A binder for this protein-tyrosine-phosphatase from Meganyctiphanes norvegica faced a chemically mixed surface. Hydrophobic side chains on the target's first helix lay beside loops with exposed backbone groups, and both acidic and basic residues bordered the site. Covering such a surface means burying nonpolar atoms without leaving polar ones stripped of water and unpaired.

The target sequence was: MVNLEAAVESFCIGNSDGKLIQKRNLCSEISSILPWLFLSGARAVREARLHELGITNVINTAVELPEQPLDNIEVTTVQLQDVPGANLSQYLHQICDKLESIRLSDGRALIHCVAGVSRSPSFVLAYLVKYGGMSLREAYQHVYIIRPCVRPNLGFFEHLIAFEYLERGESTVHMVTNPELGMTVPDVCENELHVLKDQRWALSIKERRGFENRYA

The starting design, a 64-residue minibinder, was: MKNLIKNLSIESVVYLYEEFLDYVDDDDSEEEIKKEFKKQYGDIEDKKIYDRLLKILIKLVKKN

Every structure and change in binding described here was computed rather than measured. Each trial was built on the best design so far, called the reference, and compared with it. Residues belong to the binder unless assigned to the target.

## Trial 1: Leu4Asn and Glu19Gln

Leu4, in the first helix, rested against target Leu65 and Val114, while Glu19, in the second, only grazed target Arg43. With Leu4Asn and Glu19Gln, the design scored far below the reference and could not be placed reliably on the target. Replacing a hydrophobic contact with a polar amide seemed the likelier cause, although the swaps were not separated.

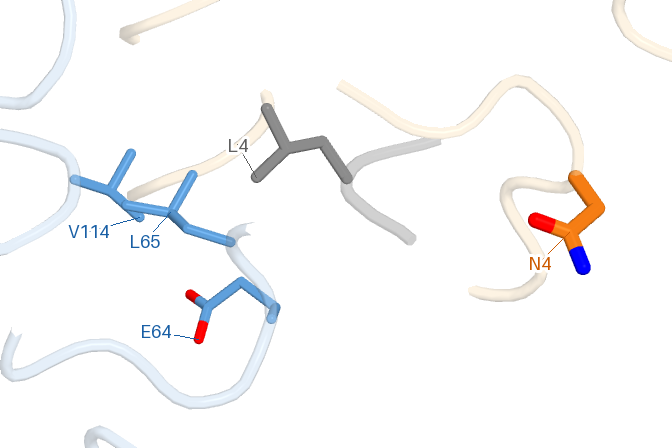
Leu4Asn overlaid on the reference pose, with the old side chain gray, the new one orange, and target Glu64, Leu65 and Val114 blue. These views use one predicted model apiece and draw its polar contacts as dashes; a bond that most other predictions lack is treated as absent in the text.

## Trial 2: Glu18Gln and Asn64Phe

Glu18 lay along the target loop from Arg24 to Cys27, hydrogen bonding to its backbone, and Asn64 hydrogen bonded to target Gln22. Combining Glu18Gln with Asn64Phe put the design far behind in the prediction, with no dependable binding mode. A neutral amide may have held the backbone less well than a carboxylate, but phenylalanine also removed a polar side chain.

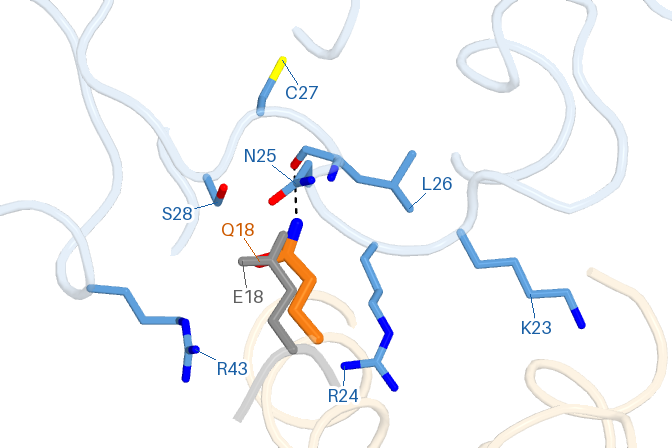
Glu18Gln beside target Lys23 through Ser28 and Arg43.

## Trial 3: Ile56Lys and Lys63Leu

Ile56Lys altered a fourth-helix residue touching target Glu5, and Lys63Leu replaced a tail residue that met target Ile13 and formed a salt bridge with target Glu9. The variant scored far below the reference. Its placement was uncertain, and either a charge introduced at a packed position or the loss of the salt bridge could have been responsible.

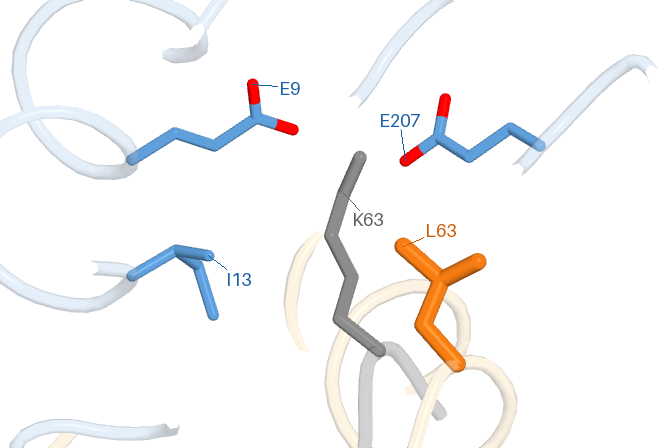
Lys63Leu overlaid on the reference pose near target Glu9, Ile13 and Glu207.

## Trial 4: Ile10Val and Val14Ile

In the second helix, Ile10 contacted target Ala7 and Phe11, and Val14 contacted target Cys12. Ile10Val with Val14Ile came out ahead in the prediction and became the reference. Val10 now met target Leu4, Ala7, Val8 and Phe11, while Ile14 reached target Phe11, Cys12, Leu26 and Ala115. Moving one carbon's bulk a turn along the helix probably improved the fit, though neither swap could be credited alone.

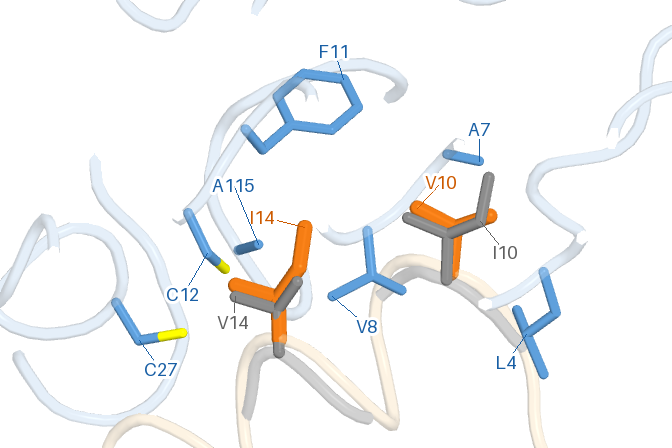
Ile10Val and Val14Ile among target Leu4, Ala7, Val8, Phe11, Cys12 and Ala115.

## Trial 5: Val61Ile

Val61Ile enlarged a residue whose backbone hydrogen bonded to target Gln22. The prediction was essentially unchanged, and the swap was dropped. Ile61 only brushed that glutamine, suggesting that extra bulk had little to engage.

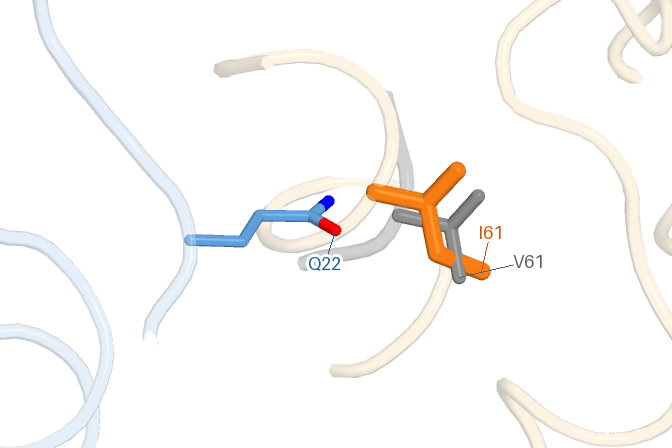
Val61Ile next to target Gln22.

## Trial 6: Glu19Ala and Lys59Glu

Glu19Ala and Lys59Glu changed residues in marginal contact with target Arg43 and Glu9, respectively. The pair scored below the reference and was discarded. Ala19 remained peripheral, and Glu59 just reached target Glu5. A negative charge facing this acidic helix plausibly caused repulsion, although its effect was not isolated.

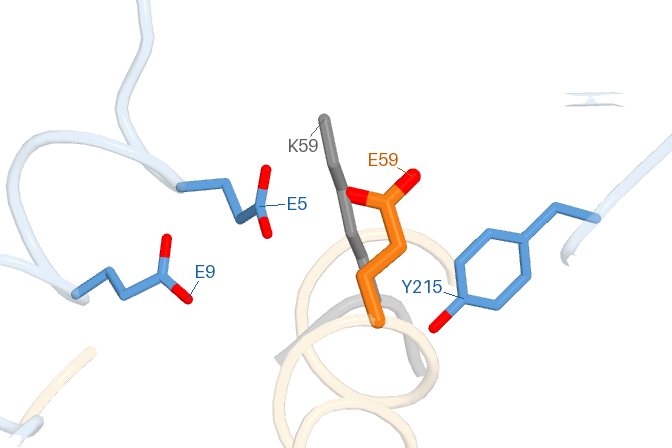
Lys59Glu with target Glu5, Glu9 and Tyr215.

## Trial 7: Glu11Arg

Glu11 sat against target Val114, Ala115 and Val117, bonding to the loop backbone and pairing with target Arg119, despite the like charge of target Asp82 nearby. Glu11Arg fell far behind in the prediction, and no reliable complex emerged. A long cationic side chain probably crowded the loop and repelled the target's arginine.

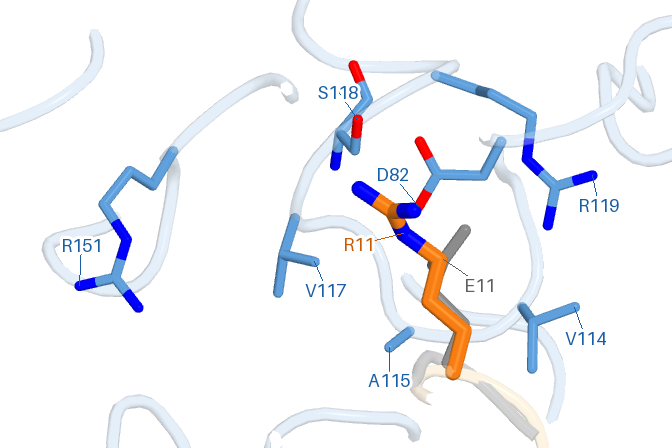
Glu11Arg overlaid on the reference pose near target Asp82, Val114, Ala115, Val117 and Arg119.

## Trial 8: Lys63Ile

Lys63Ile replaced a side chain whose only steady partner in the reference was target Ile13. It scored above the reference and was carried forward. Ile63 kept that contact and added target Leu20 and Leu203, plus a backbone hydrogen bond to target Lys206. This patch apparently preferred a hydrophobic residue, which cast suspicion on Ile56Lys in trial 3.

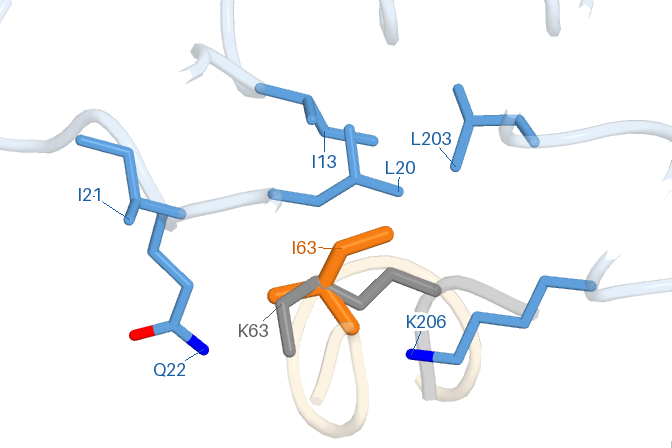
Lys63Ile among target Ile13, Leu20, Leu203 and Lys206.

## Trial 9: Ser9Thr and Asp26Pro

Ser9Thr and Asp26Pro altered loop residues that skimmed target Leu4 and Gln22, respectively. The variant scored about level with the reference, so neither was kept. Both new residues stayed at the fringe of the interface, which probably explained the indifference.

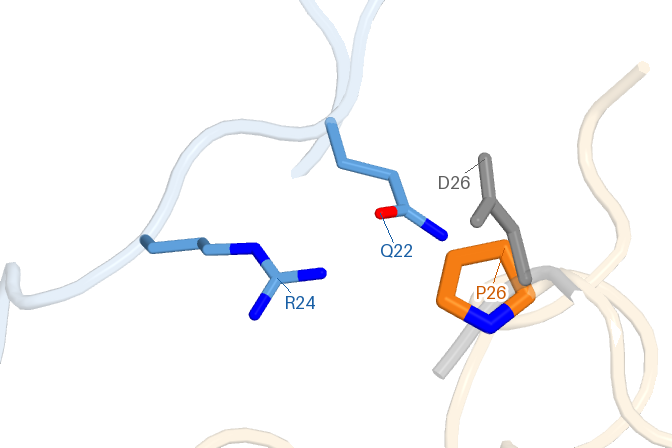
Asp26Pro near target Gln22 and Arg24.

## Trial 10: Ile56Gln and Leu60Val

Ile56 lay against target Leu4 and Glu5, while Leu60 covered target Cys12 and Ile13 and bonded through its backbone to target Gln22. Ile56Gln with Leu60Val scored far below the reference, leaving the binding mode unresolved. Making one side chain polar and the other shorter may have eroded the fourth helix's hydrophobic face.

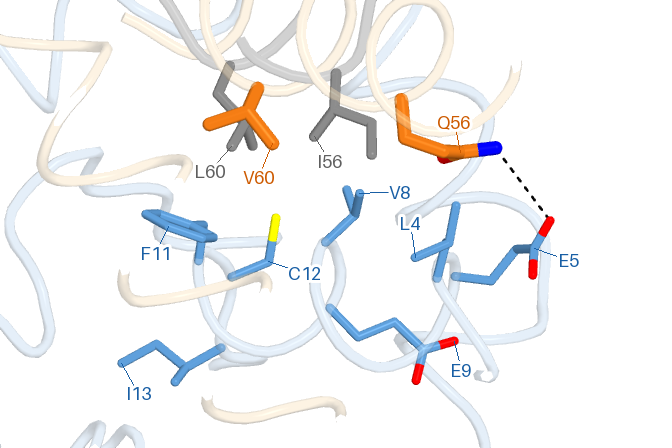
Ile56Gln and Leu60Val facing target Leu4, Glu5, Val8, Cys12 and Ile13.

## Trial 11: Ser9Thr and Ile49Lys

Ser9Thr returned alongside Ile49Lys. Ser9 lightly touched target Leu4, and Ile49 had no consistent target partner. This combination came out ahead in the prediction and became the reference. Thr9 remained marginal and Lys49 found no steady contact, although binder Leu4 regained packing with target Leu65. Contacts at the swapped positions did not explain the gain.

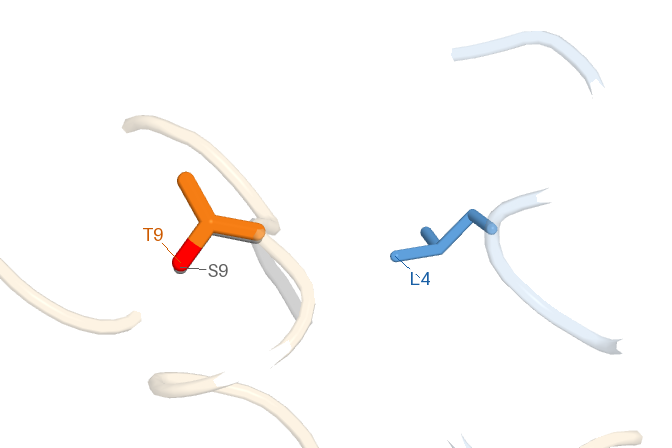
Ser9Thr beside target Leu4.

## Trial 12: Ile63Phe

Ile63Phe enlarged a residue now nestled among target Ile13, Leu20, Ile21, Gln22 and Leu203. The variant scored below the reference, and isoleucine stayed. Phenylalanine retained the same partners and the backbone bond to target Lys206, so the contacts offered no explanation; perhaps the flat ring fitted less comfortably.

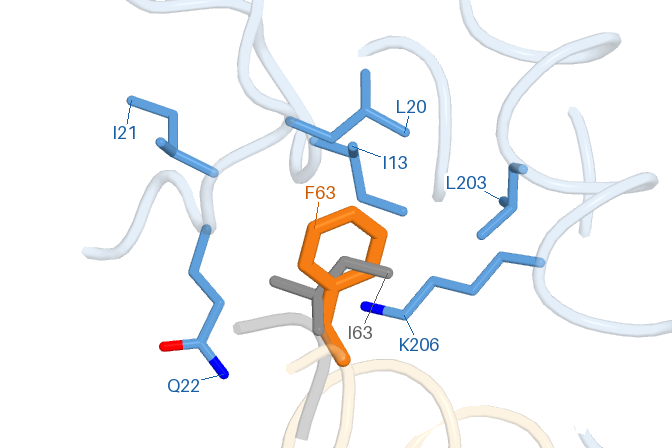
Ile63Phe with target Ile13, Leu20, Ile21, Gln22, Leu203 and Lys206.

## Trial 13: Glu11Ala

Glu11Ala removed the carboxylate that paired with target Arg119 and bonded to the backbone of target Val114 and Ala115. The design roughly tied with the reference and was not adopted. Ala11 touched only target Val114. Relief from repulsion by target Glu64 and Asp82 may have offset the lost bonds, implying that trial 7 reflected the arrival of arginine more than the loss of glutamate.

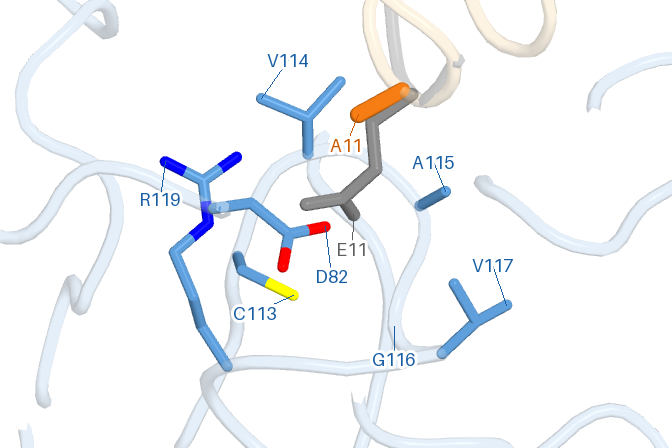
Glu11Ala near target Asp82, Cys113 through Val117, and Arg119.

## Trial 14: Ser12Trp and Arg52Phe

Ser12 scarcely reached target Val114, whereas Arg52 contacted target Met1 and Leu4 and formed a salt bridge with target Glu5. Ser12Trp with Arg52Phe came out far behind in the prediction. Phe52 packed against target Leu4 and Glu5 without polar bonds. Trp12 engaged target Glu64, Leu65 and Val114, while Asn3 and Leu4 of the binder lost their hold on those residues, suggesting that the indole had displaced the first helix.

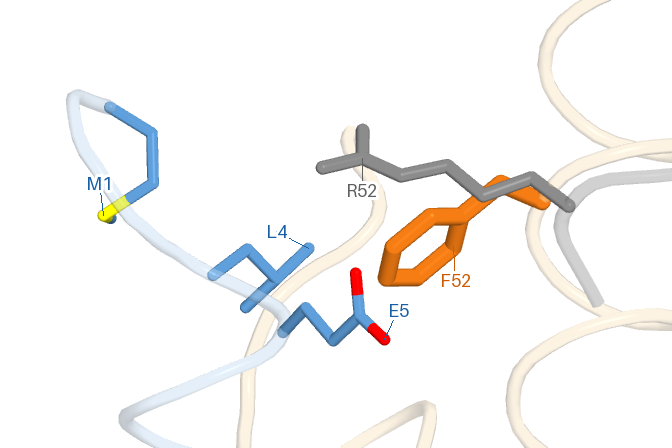
Arg52Phe beside target Met1, Leu4 and Glu5.

## Trial 15: Glu19Leu and Ile56Leu

Glu19Leu changed the residue grazing target Arg43, and Ile56Leu reshaped the one resting on target Glu5. The prediction hardly moved, and the reference stood. Leu19 stayed peripheral, while Leu56 met target Glu5, Val8 and Glu9. Unlike lysine or glutamine, leucine preserved the hydrophobic character of position 56, a likely reason it was tolerated.

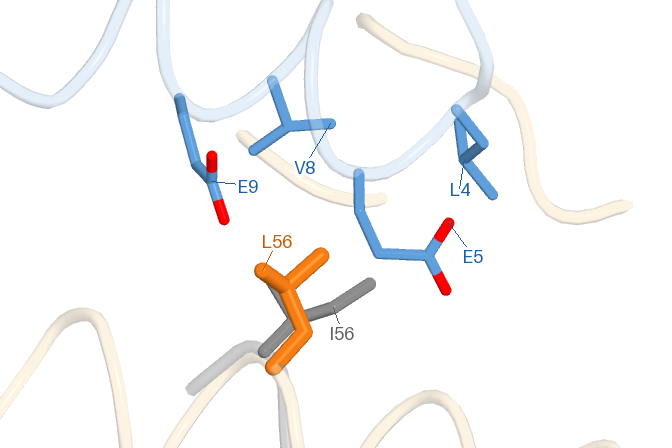
Ile56Leu facing target Leu4, Glu5, Val8 and Glu9.

## Trial 16: Tyr15Phe and Arg52Lys

Tyr15Phe took the hydroxyl from a ring lying among target Cys27, Ala42, Arg43 and Val114, and Arg52Lys altered the partner of target Met1, Leu4 and Glu5. The variant scored on a par with the reference and was set aside. Phe15 kept the same neighbors, so the hydroxyl appeared dispensable. Lys52 nearly lost contact, but new salt bridges from Lys55 and Lys59 to target Glu5 may have compensated.

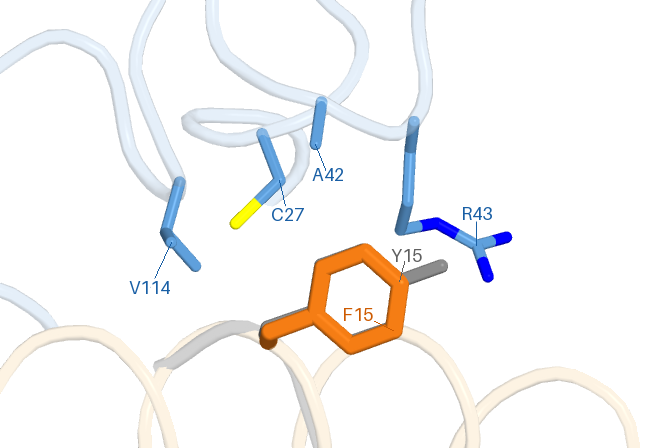
Tyr15Phe among target Cys27, Ala42, Arg43 and Val114.

## Trial 17: Tyr15Val and Glu18Arg

Tyr15Val removed that same ring, and Glu18Arg reversed the charge of the residue bonded to the backbone of target Asn25, Leu26 and Cys27. Together they scored far below the reference, with no trustworthy placement. Valine probably could not fill the ring's space, and an arginine side chain cannot accept hydrogen bonds from backbone amides; either might have sufficed.

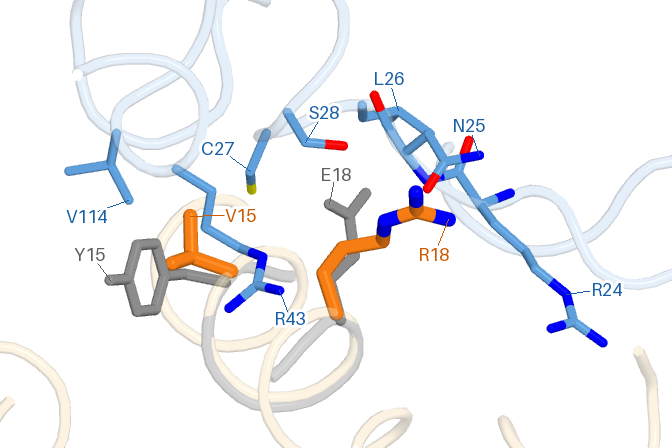
Tyr15Val and Glu18Arg overlaid on the reference pose near target Arg24 through Ser28, Arg43 and Val114.

## The resulting design and the target's preferences

The best design came from trial 11 and scored far above the start in the prediction. It carried Ser9Thr, Ile10Val, Val14Ile, Ile49Lys and Lys63Ile.

Its sequence was: MKNLIKNLTVESVIYLYEEFLDYVDDDDSEEEIKKEFKKQYGDIEDKKKYDRLLKILIKLVKIN

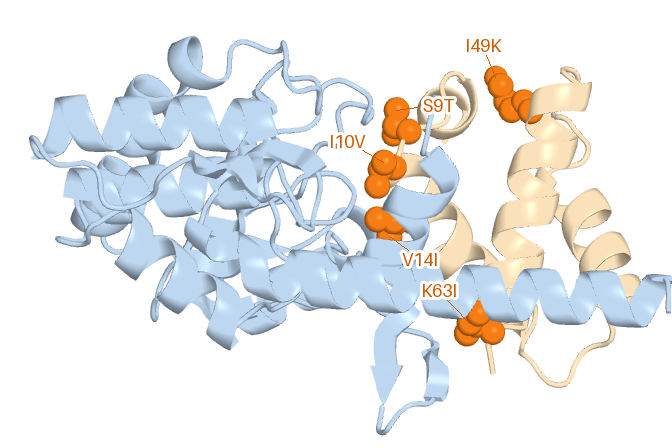
The whole final complex, with the target pale blue, the binder pale orange and the side chains that differ from the start as orange spheres.

The predictions favored closely fitted aliphatic side chains: Val10 and Ile14 together against the target's first helix, and Ile63, in preference to lysine or phenylalanine, on the patch around target Ile13, Leu20 and Leu203. Paired swaps also supported keeping Leu4, Leu60, isoleucine or leucine at 56, an aromatic ring at 15, and Glu18 against the target's loop backbone. Positive residues at 52 and 59 appeared to suit target Glu5 and Glu9. Thr9 with Lys49 was favored for unclear reasons, and position 11 accepted glutamate or alanine despite their very different contacts.

The predictions disfavored arginine at 11 and, on the less certain evidence of paired swaps, polar residues at 4 or 56, valine at 15 or 60, a bulky ring at 12, an acid at 59, and loss of the carboxylate at 18.